# Fitting a minibinder to a Streptomyces acyl carrier protein

A methionine stood out on the target surface, its flexible, hydrophobic side chain flanked by acidic residues. It belonged to an acyl carrier protein from Streptomyces, and facing it were two helices of a 63-residue minibinder.

Target sequence: MAAVASEDEGVPLTEAEEELVQRAWDLIAAALERDPKDLALENRLVEDLGCDDVALANISSALEMELDVDGVYEDIEDWETVDDVLESVLYYAEADDSDADTPTTA

Starting binder: SPSEEKIEYRRRALKRFLRLLKNIIELFERRVKEGKGSLEEIIKDFEKLLINNIIMFIKKLAQ

Predicted starting complex, target first:
Amino acid sequence: MAAVASEDEGVPLTEAEEELVQRAWDLIAAALERDPKDLALENRLVEDLGCDDVALANISSALEMELDVDGVYEDIEDWETVDDVLESVLYYAEADDSDADTPTTA
Amino acid sequence: SPSEEKIEYRRRALKRFLRLLKNIIELFERRVKEGKGSLEEIIKDFEKLLINNIIMFIKKLAQ
């Protein structure tokens, strides 16, 4: 599995982040009904993988429910590639701290 | 207590599920309003997305 957005900050992913990315990868593939090995970071969701708005919503729902993350749906209009989806997951997992806490605005 | 933890876990899962349902409803309201695609296709897509989310929610409750 290739590394994702956190590398843009010059810091490698933690073990927890790598596991989250792997789980997200498998969920994206499953939502698209594709083999995970046929998916690549640079694949364009609409142009290469044939997604419409329903497919993107389905991906976001699967990620949020299965990974216990909130907020991913807010980004779907900005998604271009598989890498963008993974970046959203990492961002919202960090912000949400989905273990047990209720998200706060403060 | 373990019983209270299970209730709280289920409450969080339900809260997330309700938020996801709201997102789905808004998406399909927009599709109906815009008139894109046949009504049959819209209904089929909505049904599929709802069922998938319900199944995921039920699985969360079984944990």
């Amino acid at each position: 599995m290739a590394a994702v957005a956190s590398e843009d900050e010059g810091v490698p992913l933690t073990e927890a982040e790598e596991e989250l990315v792997q789980r997200a990868w498998d969920l994206i593939a499953a939502a698209l009904e594709r083999d995970p090995k046929d998916l690549a970071l640079e694949n364009r969701l609409v142009e290469d993988l044939g997604c419409d708005d329903v497919a993107l919503a389905n991906i976001s729902s699967a990620l949020e429910m299965e990974l216990d993350v909130d907020g991913v749906y807010e980004d779907i209009e900005d998604w271009e590639t598989v890498d963008d989806v993974l970046e959203s997951v990492l961002y919202y997992a960090e912000a949400d701290d989905s273990d047990a806490d209720t998200p706060t605005t403060a | 207590s373990p019983s209270e933890e299970k209730i709280e876990y289920r409450r969080r899962a339900l809260k997330r599920f309700l938020r996801l349902l709201k997102n789905i409803i808004e998406l399909f309201e927009r599709r109906v309003k815009e008139g894109k695609g046949s009504l049959e296709e819209i209904i089929k897509d909505f049904e599929k997305l709802l069922i998938n989310n319900i199944i995921m929610f039920i699985k969360k409750l079984a944990q």

All structures and outcomes here came from computation, with nothing measured at the bench.

In the starting model, that methionine, target M65, touched binder R16, F17 and L20 on helix 1, and M56 and K60 on helix 2. Target D68 and D70 lay close by, while target D52, D53 and V54 formed the other end of the site. A script chose the substitutions, making each variant from the template, meaning the best design so far.

## 1. R31→K and M56→R

The variant combining R31→K in helix 1 with M56→R in helix 2 outperformed the starting design in silico. Binder R31 had formed salt bridges with target D52 and D53; the lysine kept the D53 bridge and leaned against V54. Binder M56 had rested against target S61, A62, M65 and E66; the arginine stayed against A62 and M65 and hydrogen-bonded to N58. Elsewhere, binder F57 gained contact with target M65.

Arginine plausibly suited this spot by offering both a nonpolar stem and a positive, hydrogen-bonding tip, but neither substitution was tested alone. Both were carried forward.

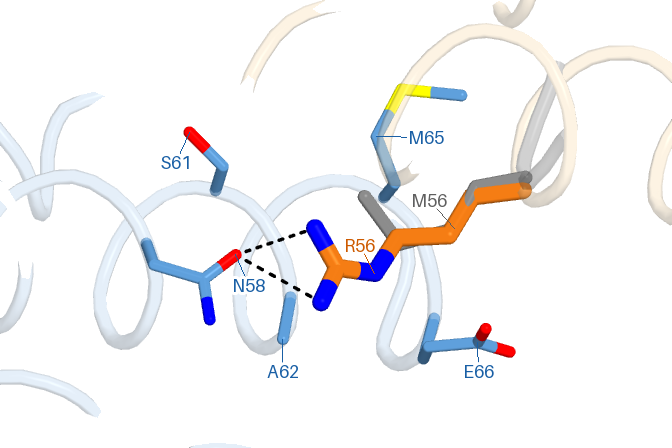
M56→R, with the old side chain in gray, the new one in orange, and target N58, S61, A62, M65 and E66 in blue. In every panel, a dashed line is a polar contact in that particular model; only those that persist from model to model count as bonds in the text.

## 2. L20→I

With L20→I in helix 1, the design outperformed the template in silico. Both side chains lay against target S61 and M65, so the contacts did not explain the gain. Isoleucine branches closer to the backbone and may have fitted the space more snugly. This variant became the template.

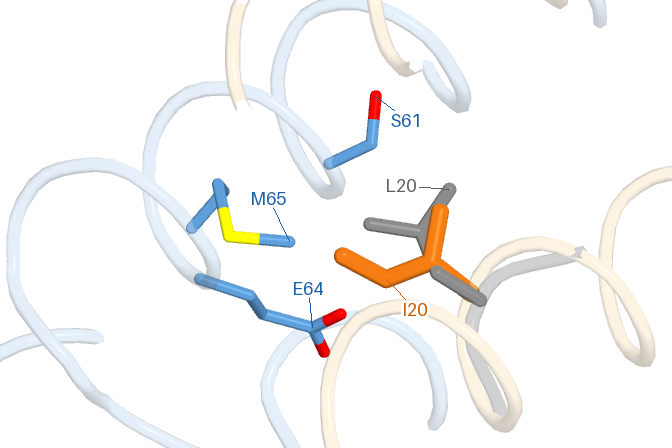
L20→I beside target S61, E64 and M65.

## 3. F28→W

The helix 1 substitution F28→W underperformed in silico. Phenylalanine had touched target V54, whereas tryptophan found no steady partner, and binder K31 lost its salt bridge to target D53. The larger ring probably fitted poorly and disturbed its neighbour. F28 stayed.

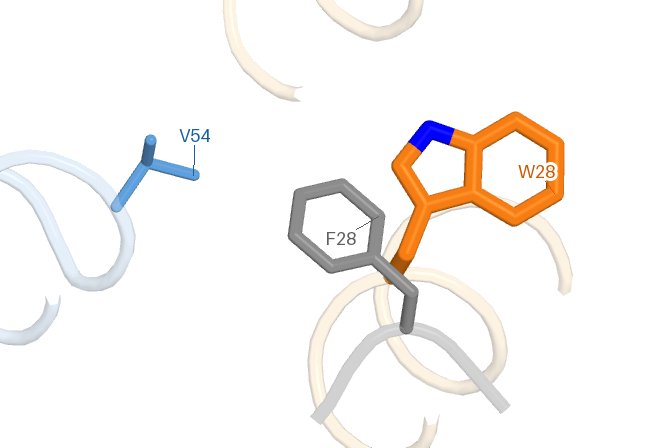
F28→W near target V54.

## 4. N23→Q and K48→R

Together, N23→Q in helix 1 and K48→R in helix 2 roughly matched the template. Glutamine preserved the contact with target Y73, while arginine only grazed target E33, with which the lysine had formed a salt bridge. That bridge may have contributed little. Neither substitution was kept.

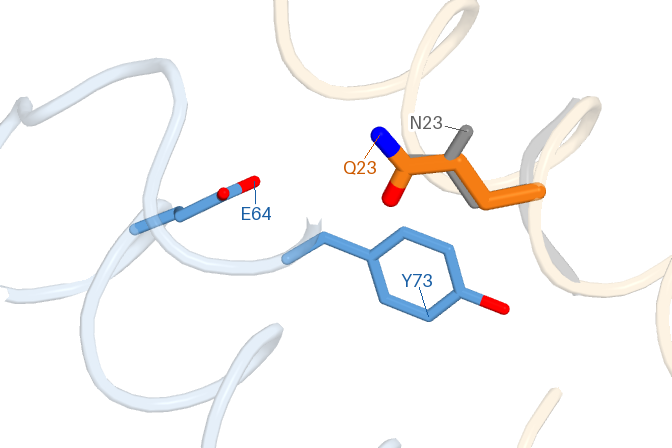
N23→Q with target E64 and Y73.

## 5. D45→W

Introducing D45→W in helix 2 gave a variant that underperformed in silico. The aspartate had touched target V54 and sat near the like charge of target D52. Tryptophan removed that potential repulsion and still touched V54, but binder F28 lost its own contact there. The bulky ring may have crowded F28 away, and it was discarded.

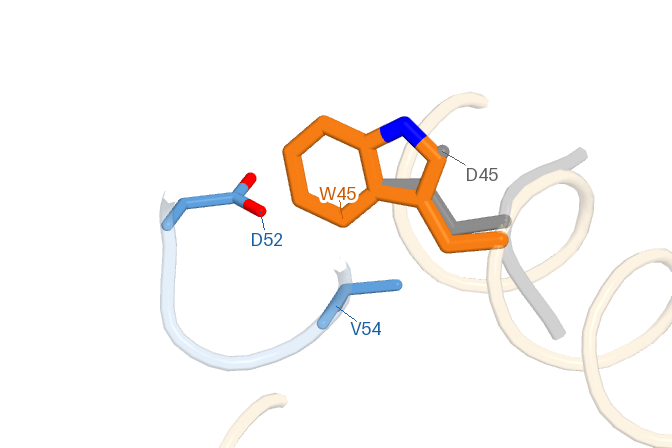
D45→W beside target D52 and V54.

## 6. N53→Q

N53→Q, in helix 2, made little computed difference. The asparagine's hydrogen bond to target S61 gave way to glancing contacts with S61 and M65. Binder R56, which also bonded to S61 in the template, lost that link too. These bonds therefore seemed dispensable, although the template was retained.

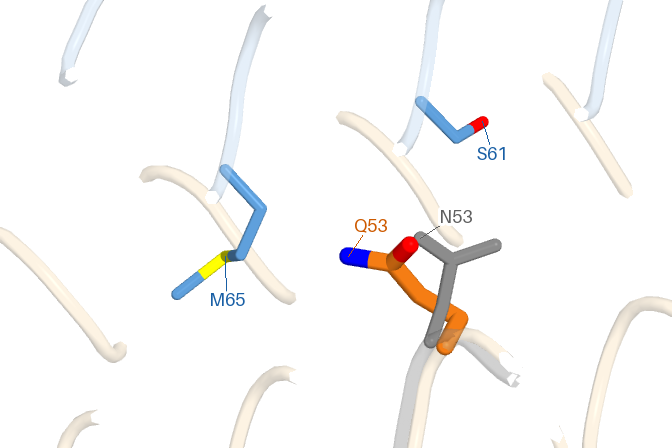
N53→Q near target S61 and M65.

## 7. F17→R

The variant carrying F17→R in helix 1 underperformed the template in silico. Either residue reached target M65, so the difference may have lain in the quality of the contact. An aromatic ring offers methionine a broad nonpolar face, whereas arginine brings a charge that is costly to bury. F17 remained.

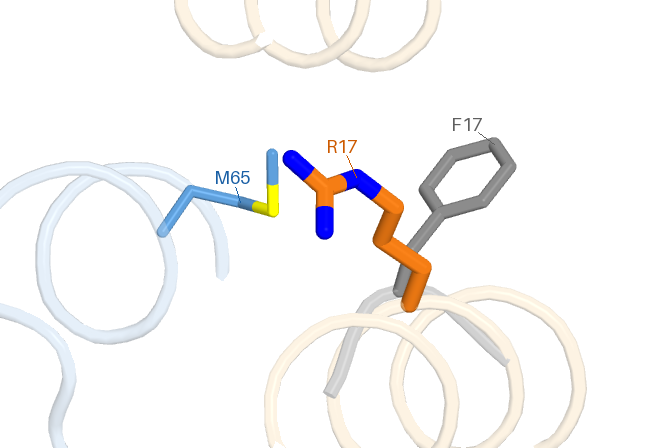
F17→R next to target M65.

## 8. R16→N and K60→Y

Pairing R16→N in helix 1 with K60→Y in helix 2 left the design about level with the template. Binder R16 had formed salt bridges with target D68 and D70, and binder K60 with D68. Both replacements touched target M65, with asparagine also hydrogen-bonding to D68 and tyrosine reaching E66. Meanwhile, new salt bridges joined binder R12 to target D68 and binder R19 to target E64, perhaps offsetting the losses. The pair was not adopted.

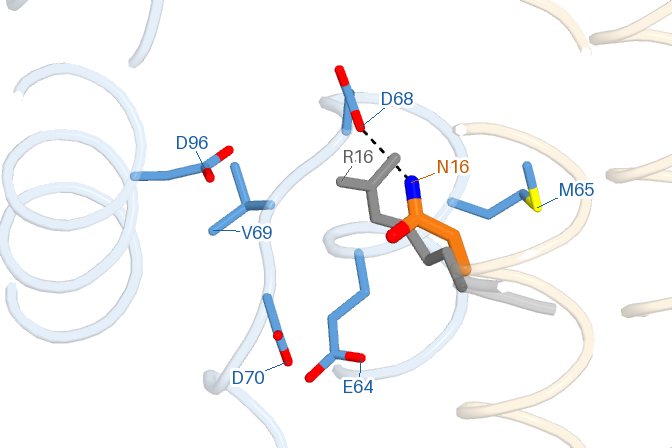
R16→N among target E64, M65, D68, V69 and D70.

## 9. N23→S and R56→L

N23→S in helix 1, combined with R56→L in helix 2, underperformed by a wide margin in silico. Serine still touched target Y73. Leucine lay against target M65 and E66 but could not make arginine's hydrogen bonds to N58 and S61, and binder N52 also lost its bond to target N58. Losing arginine's charge and polar tip seemed the likelier cause, though the serine could not be excluded. Both were dropped.

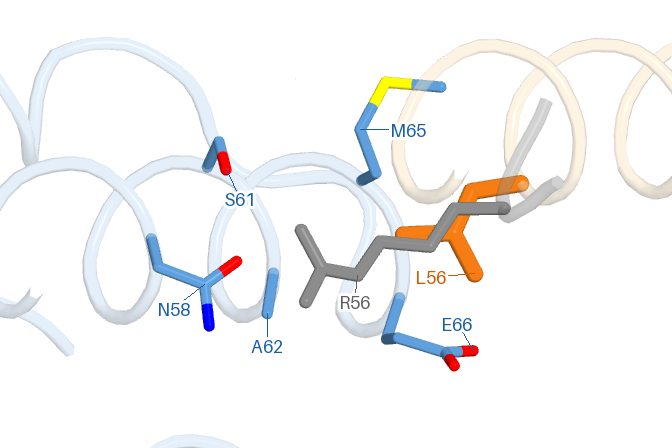
R56→L with target N58, S61, A62, M65 and E66.

## 10. L27→V and F57→Y

A variant with L27→V in helix 1 and F57→Y in helix 2 underperformed in silico. Valine kept leucine's contact with target D53 and added Y73, while tyrosine met target M65 as phenylalanine had. Binder E26 gained a hydrogen bond to target Y73, and binder N52 lost its bond to target N58. These mixed changes offered no clear explanation, and the template stood.

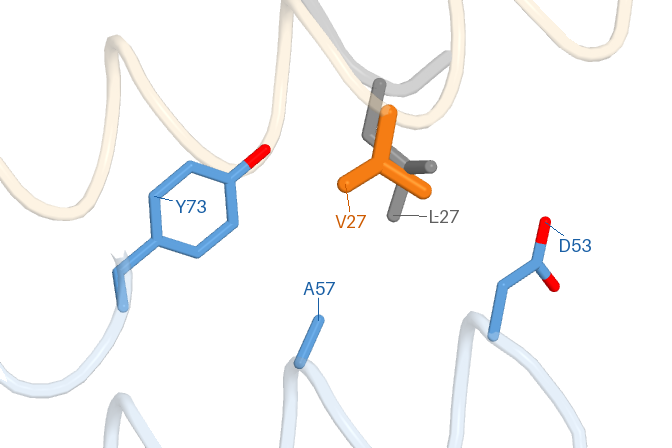
L27→V near target D53, A57 and Y73.

## 11. A13→K and R16→N

Made together in helix 1, A13→K and R16→N greatly underperformed in silico. Where alanine had only brushed target M65, lysine bonded to its backbone and formed a salt bridge with D68. However, arginine's broad network shrank to faint contacts with target E64 and V69, and binder K60 lost its bridge to target D68.

R16→N had been tolerated in variant 8, so context mattered. Here binder R12 and R19 formed no new salt bridges, and the added lysine may itself have been disruptive. Neither substitution was retained.

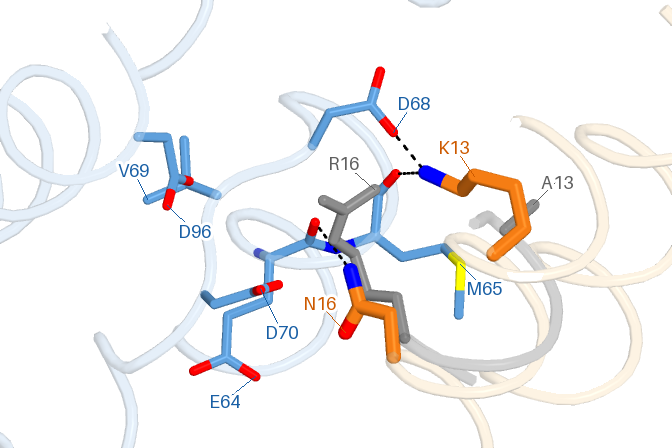
R16→N and A13→K beside target E64, M65, D68, V69 and D70.

## 12. N23→Q and K60→A

The combination of N23→Q in helix 1 and K60→A in helix 2 performed much like the template. Glutamine again touched target Y73. Alanine gave up the salt bridge to target D68 and most of the contact with M65, but binder R12 paired with D68, possibly compensating as in variant 8. The template was unchanged.

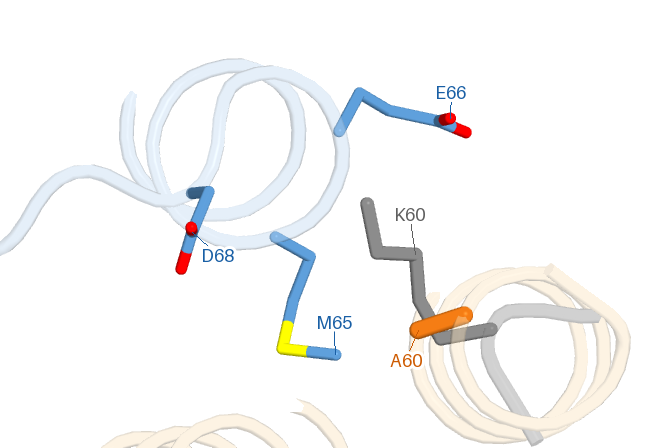
K60→A with target M65, E66 and D68.

## 13. R16→Y and F57→W

With R16→Y in helix 1 and F57→W in helix 2, the design underperformed severely in silico. Tyrosine lay along target D68, V69 and D70 and kept a backbone hydrogen bond to D68, but could not reproduce arginine's salt bridges. Tryptophan maintained the contact with target M65. Uncompensated loss of charge pairing was a plausible cause, though tryptophan's bulk may have contributed. Both were discarded.

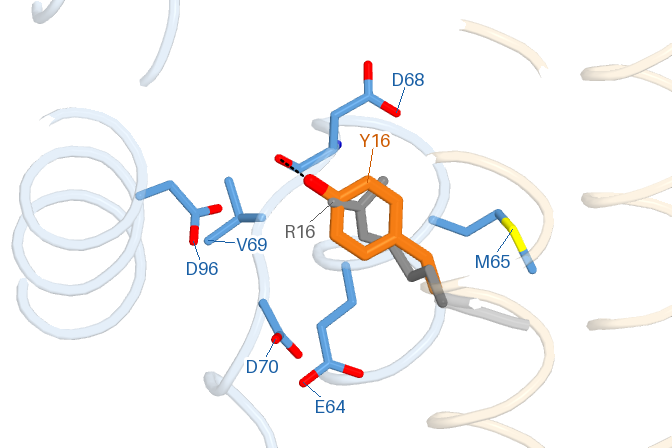
R16→Y among target E64, M65, D68, V69 and D70.

## 14. D45→E

D45→E in helix 2 came out about even with the template. Like aspartate, glutamate touched target V54 and held a negative charge near target D52. Unlike tryptophan, it left the contact of binder F28 intact, consistent with crowding in variant 5. D45 stayed.

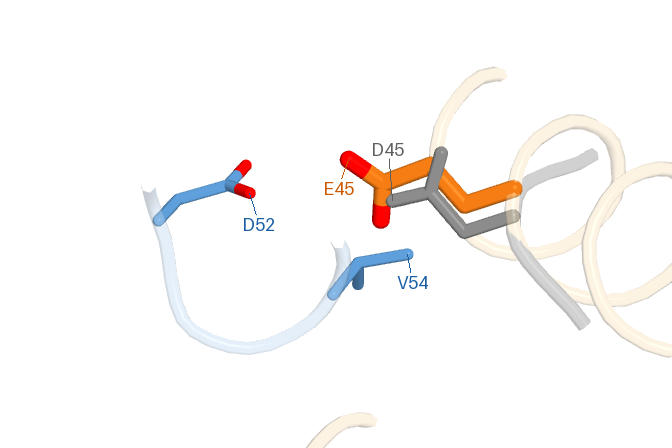
D45→E near target D52 and V54.

## 15. F17→K and N52→Q

The variant joining F17→K in helix 1 to N52→Q in helix 2 underperformed in silico. Lysine still reached target M65, while glutamine lost the hydrogen bond to target N58. The result echoed F17→R and suggested that a charged chain was a poor replacement for the ring, although the effects were not separated. Neither was kept.

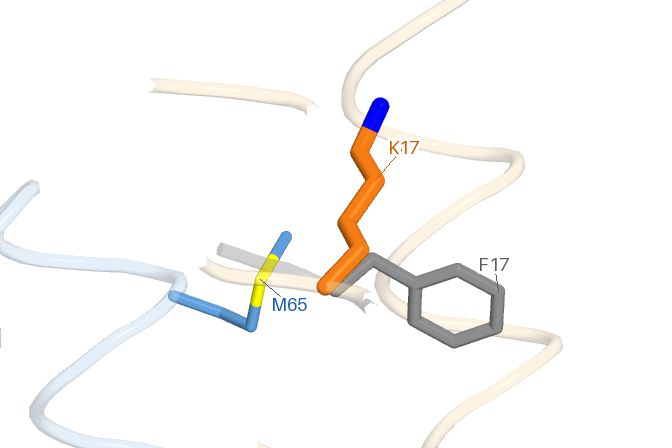
F17→K beside target M65.

## 16. F57→Y

On its own, F57→Y in helix 2 was on a par with the template. Either ring rested against target M65, and the added hydroxyl gained no partner. The decline in variant 10 therefore probably came from L27→V or from the combination. F57 was retained.

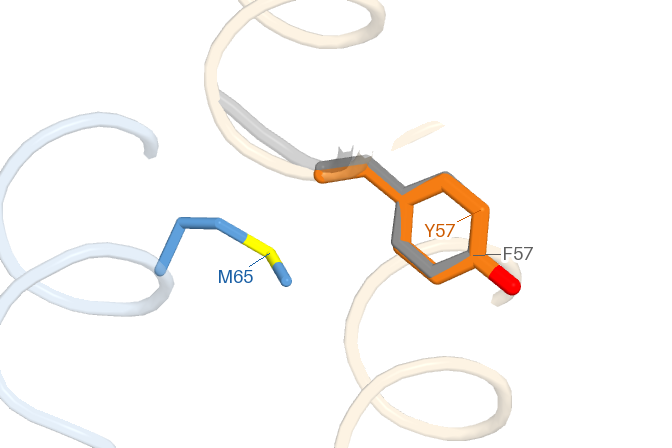
F57→Y next to target M65.

## 17. N52→L

N52→L in helix 2 left computed performance essentially unchanged. Leucine could not hydrogen-bond to target N58 and scarcely reached it. That bond thus appeared expendable, pointing to F17→K as the likelier problem in variant 15. The substitution was not adopted.

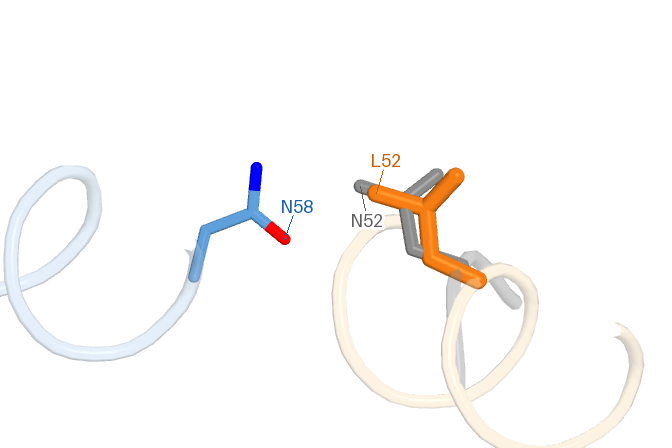
N52→L near target N58.

## The best design and what the target favored

Variant 2, carrying L20→I, R31→K and M56→R, was the best overall. It far outperformed the starting design in silico, and its interface was predicted with confidence.

Final binder: SPSEEKIEYRRRALKRFLRILKNIIELFERKVKEGKGSLEEIIKDFEKLLINNIIRFIKKLAQ

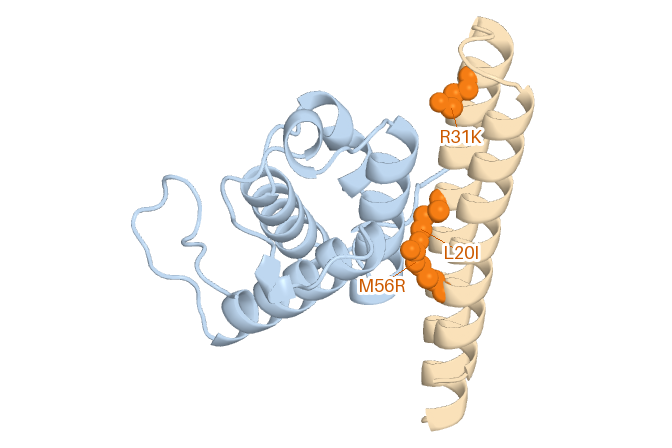
The whole final complex, with the target in pale blue, the binder in pale orange and the side chains that differ from the start as orange spheres.

The predictions favored nonpolar cover for target M65, with positive charges nearby. On the binder, that meant an aromatic ring at 17 and isoleucine over leucine at 20. Arginine at 16 paired with target D68 and D70, and its loss was tolerated only in a variant where neighbouring arginines formed new salt bridges. Arginine at 56 spanned target N58 to M65, although the evidence for both arginines came from paired substitutions. Around target D53 and V54, the favored binder residues were phenylalanine at 28 and, less certainly, leucine at 27 and lysine at 31.

Binder positions 23, 48, 52, 53, 57 and 60 each accepted at least one replacement. The predictions argued against tryptophan at 28 or 45, a positive side chain at 17 and, more tentatively, leucine at 56 or an uncompensated loss of charge at 16.